The target is a cupin domain-containing protein from Megasphaera.

Target sequence: MLVIPIGITLLLGQFVHNTYLLAALAAALPAPPSPSKVSAMLKHTKGAVFPVGTYNAGNVHHFTGDSYVAPLSQGKVPVADVTFVNGAHTYWHVHHGTSQTLLAVSGKGYYQIAGQAPQVLLPGQSVTIPKGIRHWHGAAPGQMFQHIAVMEPVQGAWTEWFIPVDEQLFQSLS

Starting nanobody, numbered sequentially along the chain: DVQLVESGGGLVQPGGSLRLSCAASESNFWRYTWAWYRQGPGEQRELVAVIDVLWSTEYADSVKGRFTISRDNAKNMVYLLMSNLRPEDTAVYYCNREGSEPWGQGTQVTVSS

All structures and binding changes here are a model's predictions, not measurements.

## Step 1: Ser56→Met

Ser56→Met, in the binder's CDR2, left predicted binding essentially unchanged. Serine's hydrogen bond to target Thr159 gave way to methionine packing against target His95 and Trp161. The pose shifted, and binder Asp52 and Thr57 gained hydrogen bonds to target Asn59 and Thr159, respectively. Gains and losses may have cancelled, and the starting design remained the reference.

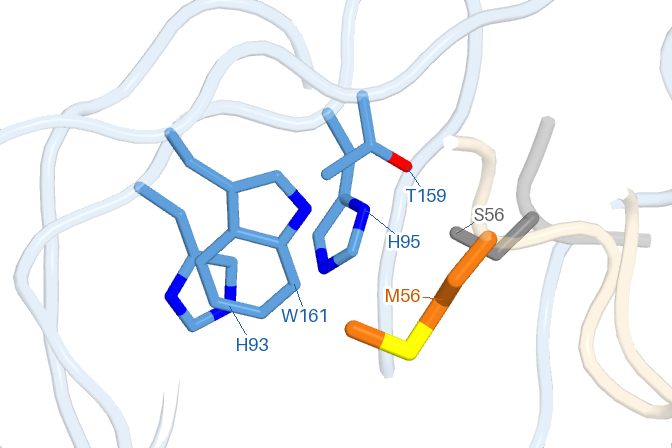
Ser56→Met near target His95, Thr159 and Trp161, with the old side chain gray, the new one orange and target residues blue. Dashes in these pictures mark polar contacts in a single prediction; the text follows the consensus of the predictions, so the two can differ.

## Step 2: Thr57→Asp

Thr57→Asp, also in CDR2, brought a large predicted loss. Threonine had hydrogen-bonded to the backbone of target Ala157, whereas the mutant could not be placed reliably. A carboxylate may be a poor partner for backbone carbonyls, since it cannot donate a hydrogen bond.

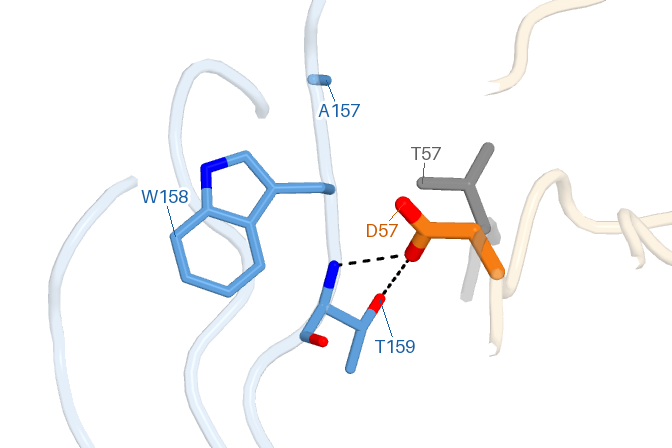
Thr57→Asp beside target Ala157, Trp158 and Thr159.

## Step 3: Val53→Arg and Gly99→Ser

The calculation strongly disfavored Val53→Arg in CDR2 combined with Gly99→Ser in CDR3. Valine had rested against target Pro71, while Gly99 had no consistent partner, and no dependable complex emerged. A long, charged side chain at a small nonpolar contact is the likelier culprit, though neither mutation was tested alone.

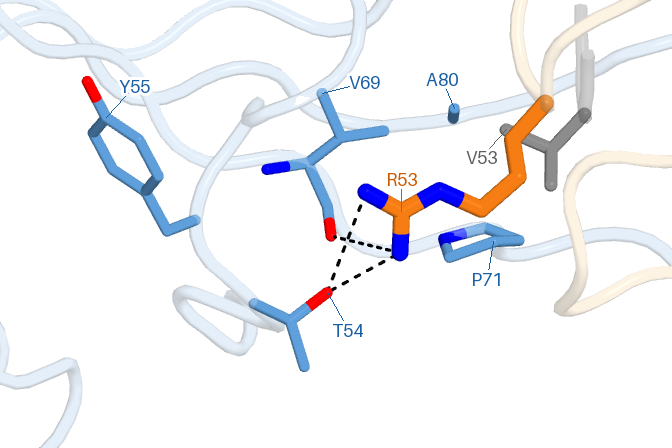
Val53→Arg near target Val69, Pro71 and Ala80.

## Step 4: Trp30→Arg

A large predicted loss followed Trp30→Arg in CDR1. The indole had lain across the target loop from Pro71 to Gln74, and with arginine the binder's position became uncertain. This version of the binder seemed to rely on that broad contact.

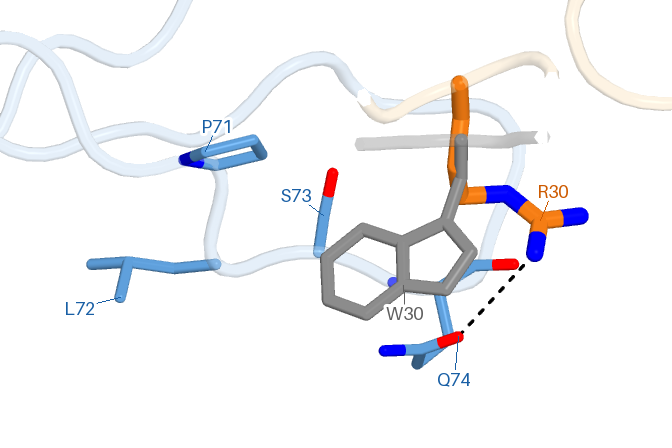
Trp30→Arg at target Pro71, Leu72, Ser73 and Gln74.

## Step 5: Asp52→Tyr

Asp52→Tyr, in CDR2, was heavily disfavored by the calculation. Aspartate had only grazed target Asn59, so lost contact hardly explains why the mutant found no convincing pose. The bulky ring may have crowded the interface or disturbed its own loop.

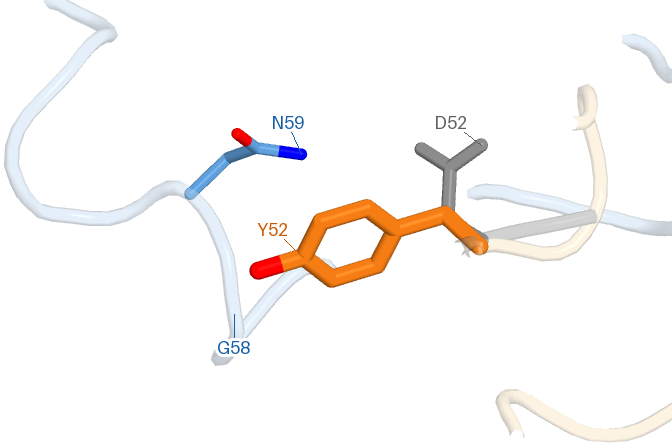
Asp52→Tyr beside target Gly58 and Asn59.

## Step 6: Trp30→Gln

Trp30→Gln gave a predicted loss. Glutamine hydrogen-bonded to the backbone of target Gln74 but gave up tryptophan's packing along that loop. As the pose shifted, binder Val53 left target Pro71 and binder Leu54 left target Val79. The new bond apparently could not make up for the lost packing.

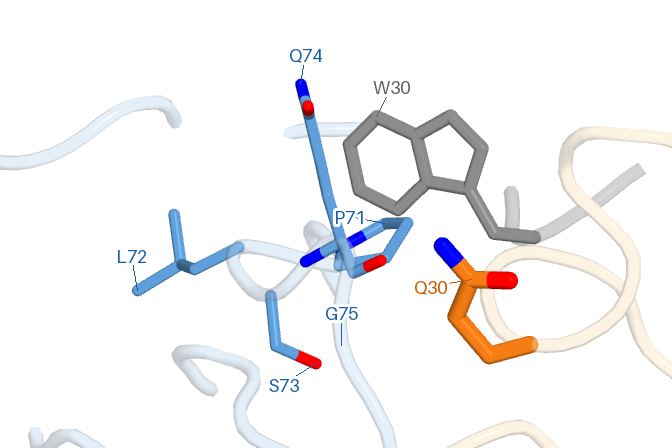
Trp30→Gln along the target loop from Pro71 to Gly75.

## Step 7: Gly99→Ala

Gly99→Ala made no appreciable difference to the prediction. Although the pose moved, neither residue engaged the target consistently, as expected of a position outside the interface. The starting design was still the reference.

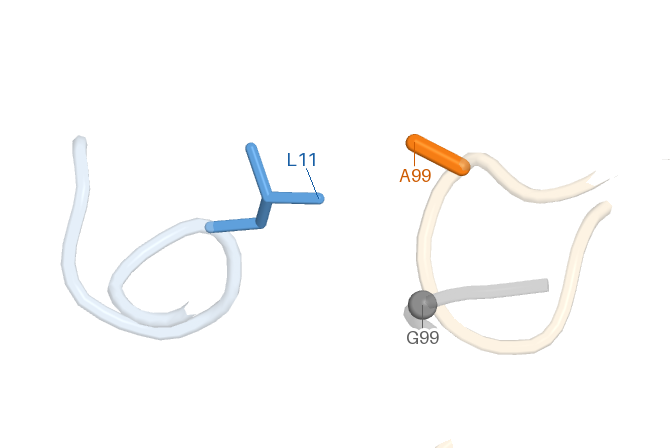
Gly99→Ala, with the old binder overlaid on the new pose and target Leu11 shown.

## Step 8: Arg31→Gly and Thr57→Gly

Together, Arg31→Gly in CDR1 and Thr57→Gly in CDR2 produced a predicted gain and became the reference. Position 31 surrendered most of its contact with target Pro71, but Gly57 formed backbone-to-backbone hydrogen bonds with target Ala157 and Thr159. In the shifted pose, binder Ser56 also bonded to the Thr159 backbone, while binder Tyr59 and framework Lys64 met target Trp158.

Removing side chains may have let CDR2 lie closer to the target strand, although the credit cannot be divided between the mutations.

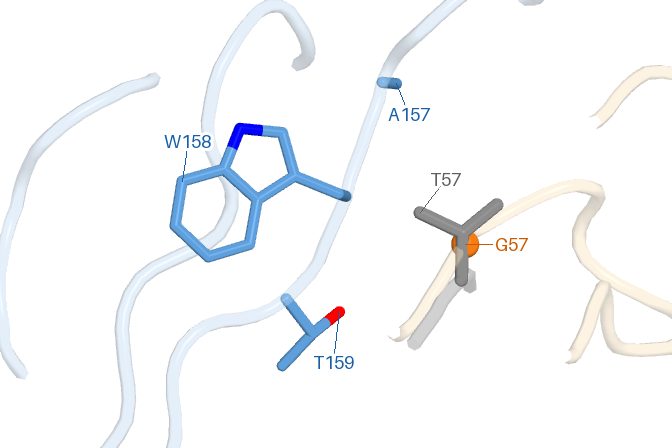
Thr57→Gly against target Ala157, Trp158 and Thr159.

## Step 9: Trp30→Thr and Leu54→Val

Pairing Trp30→Thr with Leu54→Val in CDR2 caused a large predicted loss. Tryptophan had covered target Pro71, Ser73 and Gln74, and leucine had reached a hydrophobic patch of target Pro78, Val79, Ala80 and Met151. No reliable pose remained. Both replacements are shorter and β-branched, so either might have fallen short of its partners.

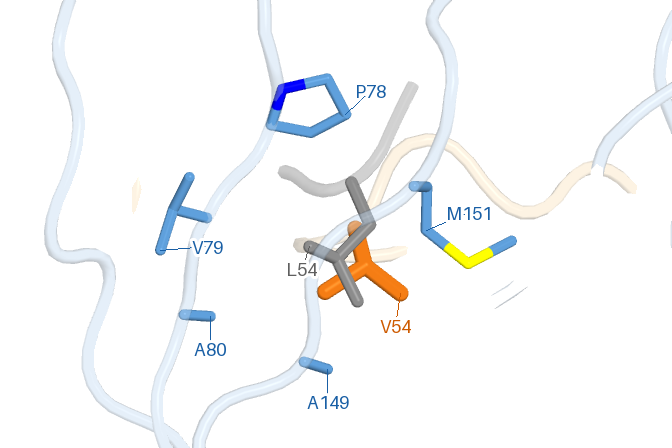
Leu54→Val facing target Pro78, Val79, Ala80, Ala149 and Met151.

## Step 10: Leu54→Lys and Ser56→Tyr

Leu54→Lys with Ser56→Tyr was strongly disfavored, and the model could not settle on a complex. Lysine brought charge to leucine's nonpolar site, while tyrosine put a rigid ring where serine had hydrogen-bonded to target Thr159. Either could account for the result.

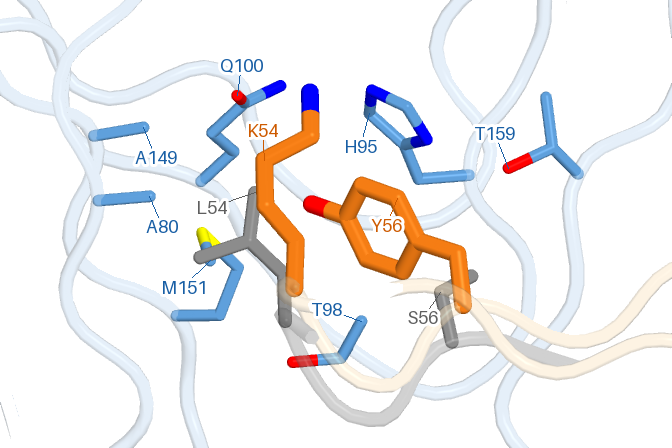
Leu54→Lys and Ser56→Tyr among target Ala80, His95, Met151 and Thr159.

## Step 11: Leu54→Phe and Tyr59→Asp

The calculation disfavored Leu54→Phe plus Tyr59→Asp, both in CDR2. The binder adopted a different pose, with phenylalanine leaving target Pro78, Val79 and Ala80 for Val69, Val82 and Ala149 while keeping Met151. Its backbone bonded to target Thr159, but aspartate lost tyrosine's contact with target Trp158. Either the ring's fit or the lost aromatic packing may have been responsible.

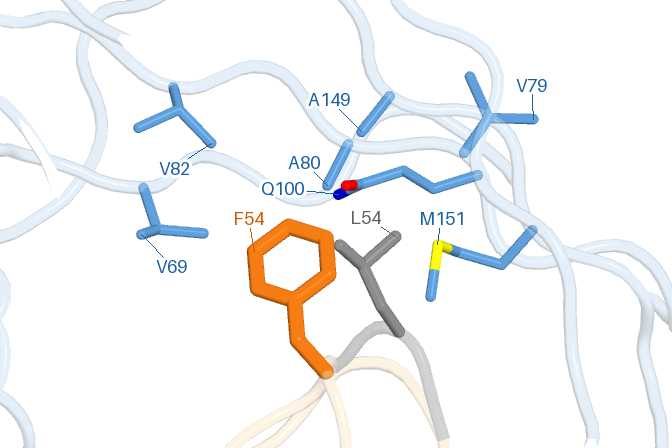
Leu54→Phe among target Val69, Ala80, Val82, Ala149 and Met151.

## Step 12: Leu54→Gly

On its own, Leu54→Gly led to a large predicted loss. With no side chain to cover target Pro78, Val79, Ala80 and Met151, the binder had no well-defined placement. This isolated change suggests that leucine anchored the interface.

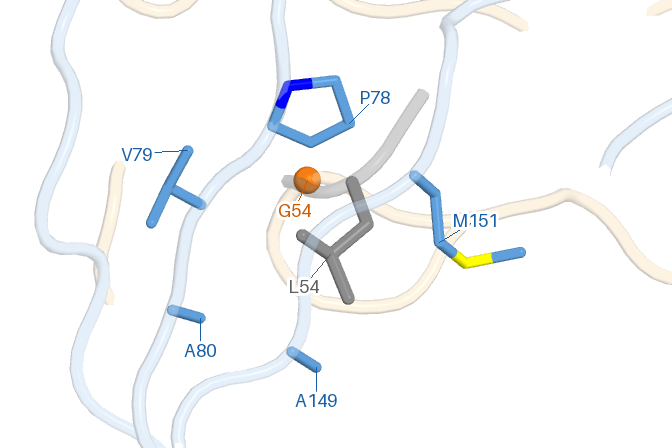
Leu54→Gly at target Pro78, Val79, Ala80, Ala149 and Met151.

## Step 13: Gly57→Lys and Glu58→Leu

Gly57→Lys and Glu58→Leu, neighbors in CDR2, together incurred a large predicted loss. Lysine reached target Trp158 and the Gln155 backbone, but glycine's backbone pairing with target Ala157 and Thr159 disappeared, as did binder Ser56's bond to the Thr159 backbone. Leucine still touched target His62 but could not hydrogen-bond to it as glutamate had. The combined damage to this polar network probably outweighed the new contacts.

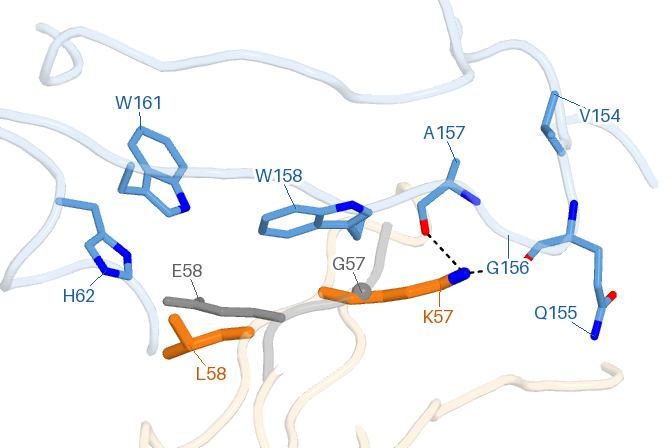
Gly57→Lys and Glu58→Leu near target His62, Gln155, Ala157 and Trp158.

## Step 14: Trp30→Arg

Trp30→Arg, now alongside Gly31 and Gly57, yielded a predicted gain and became the reference. Arginine kept the packing on target Pro71 and hydrogen-bonded to the Ser73 backbone, a pairing suited to its long aliphatic stem and donor-rich tip. Binder Val53, Trp55 and Glu58 also gained contact with target Val69, Val77 and Trp161, respectively.

The same mutation was strongly disfavored in step 4. Perhaps the glycines made room for arginine or secured CDR2 enough to make tryptophan dispensable.

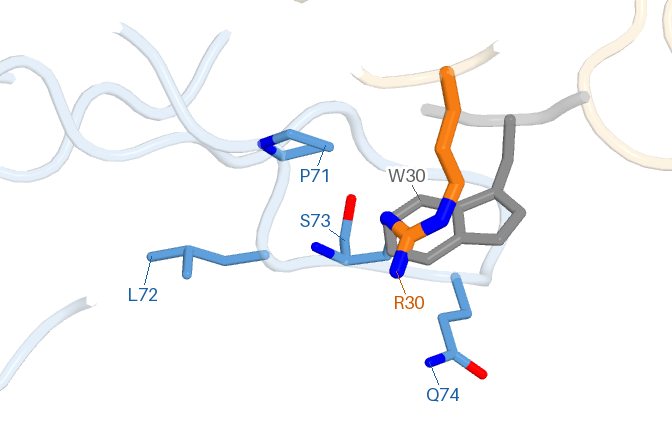
Trp30→Arg beside target Pro71, Leu72, Ser73 and Gln74.

## Step 15: Ser56→Met

This time, Ser56→Met was favored by the calculation and was carried forward into the reference. Methionine traded serine's hydrogen bonds with target Thr159 for packing among target His95, Thr98, Met151, Ala157 and Trp158. In step 1 it had lain against His95 and Trp161. The intervening mutations may have positioned its flexible, nonpolar side chain to fill a more enclosed site.

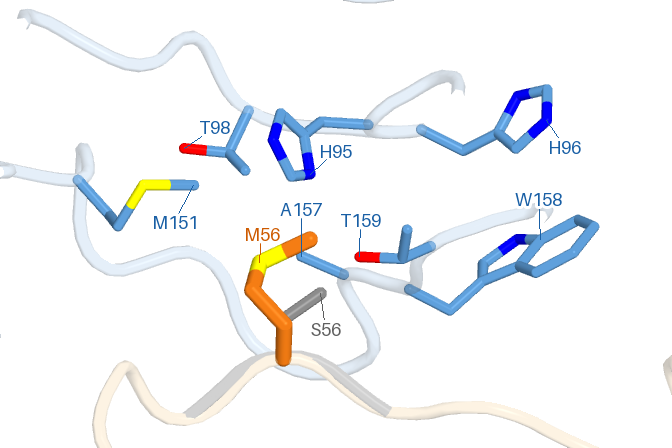
Ser56→Met among target His95, Thr98, Met151, Ala157 and Trp158.

## Step 16: Leu54→Ile

Leu54→Ile resulted in a predicted loss. Isoleucine kept target Met151 but missed Pro78, Val79, Ala80 and Ala149. The two residues match in size and are similarly hydrophobic, so shape probably mattered: branching nearer the backbone suited this patch less well.

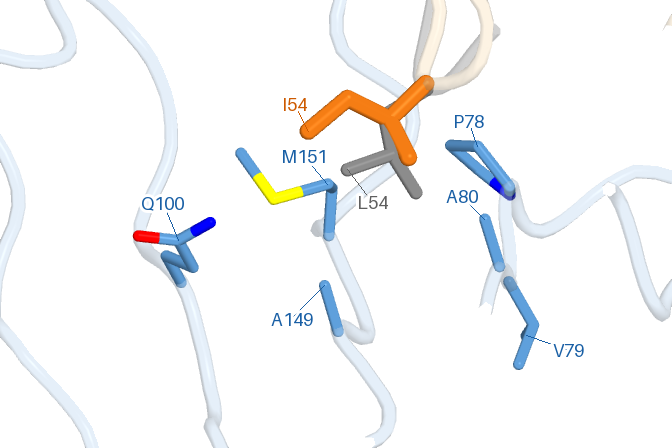
Leu54→Ile facing target Pro78, Val79, Ala80, Ala149 and Met151.

## Step 17: Arg30→Phe

The calculation disfavored Arg30→Phe. The ring still packed against target Pro71 and Gln74 but could not hydrogen-bond to the Ser73 backbone. Binder Tyr32 also lost target Thr54, and binder Val53 lost target Val69 and Pro71. In this background, arginine's bond may have helped seat the neighboring residues.

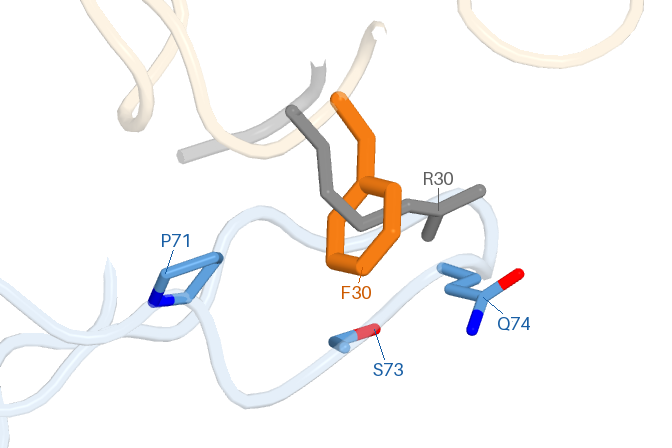
Arg30→Phe against target Pro71, Ser73 and Gln74.

## Step 18: Arg30→Lys and Gly57→Leu

Combining Arg30→Lys with Gly57→Leu gave a large predicted loss. Lysine retained only target Pro71. Leucine packed on target Trp158 and kept the backbone bond to Thr159, but not the one to Ala157. Binder Asp52 gained a hydrogen bond to target Asn59, yet binder Trp55 lost target Val77, and binder Met56 lost target Thr98 and Ala157. Both loops appeared to loosen, so neither mutation can be singled out.

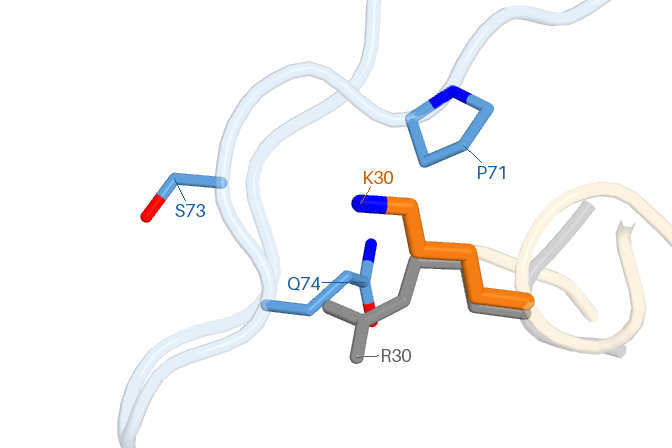
Arg30→Lys near target Pro71, Ser73 and Gln74.

## The final design

The best design was the reference from step 15, carrying Trp30→Arg, Arg31→Gly, Ser56→Met and Thr57→Gly. It showed a large predicted gain over the start, with a confidently modelled interface.

Final sequence: DVQLVESGGGLVQPGGSLRLSCAASESNFRGYTWAWYRQGPGEQRELVAVIDVLWMGEYADSVKGRFTISRDNAKNMVYLLMSNLRPEDTAVYYCNREGSEPWGQGTQVTVSS

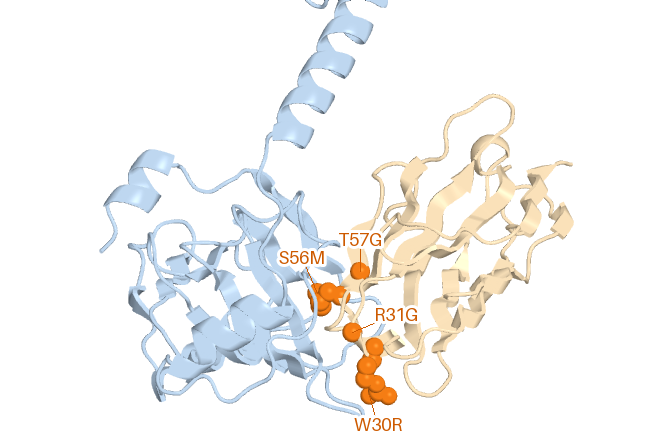
The final complex, with the target pale blue, the binder pale orange and the mutated side chains as orange spheres.

## What this target wants

The predictions favor an interface carried mainly by CDR2. Binder position 54 preferred leucine, covering target Pro78, Val79, Ala80, Ala149 and Met151. On either side, binder Val53 supplied a small nonpolar contact with target Val69 and Pro71, and Trp55, never varied, laid a broad ring against target Lys76 to Pro78 and Pro153. Flexible, nonpolar methionine at binder position 56 suited the site around target His95 and Met151.

The favored designs paired the backbone of binder Gly57 with target Ala157 and Thr159, kept Glu58 hydrogen-bonded to target His62, and packed Tyr59 and Lys64 against target Trp158. In CDR1, the predictions favor arginine at 30, packing on target Pro71 and bonding to the Ser73 backbone, but only with the glycines at 31 and 57 present.

The calculations argue against shrinking or reshaping binder Leu54, introducing tyrosine at 52, or placing aspartate at 57. Less certainly, because they came in pairs, charges at 53 or 54 and long side chains at 57 look best avoided. Mutations set aside early can deserve another try, since Arg30 and Met56 gave predicted gains only after their surroundings had changed.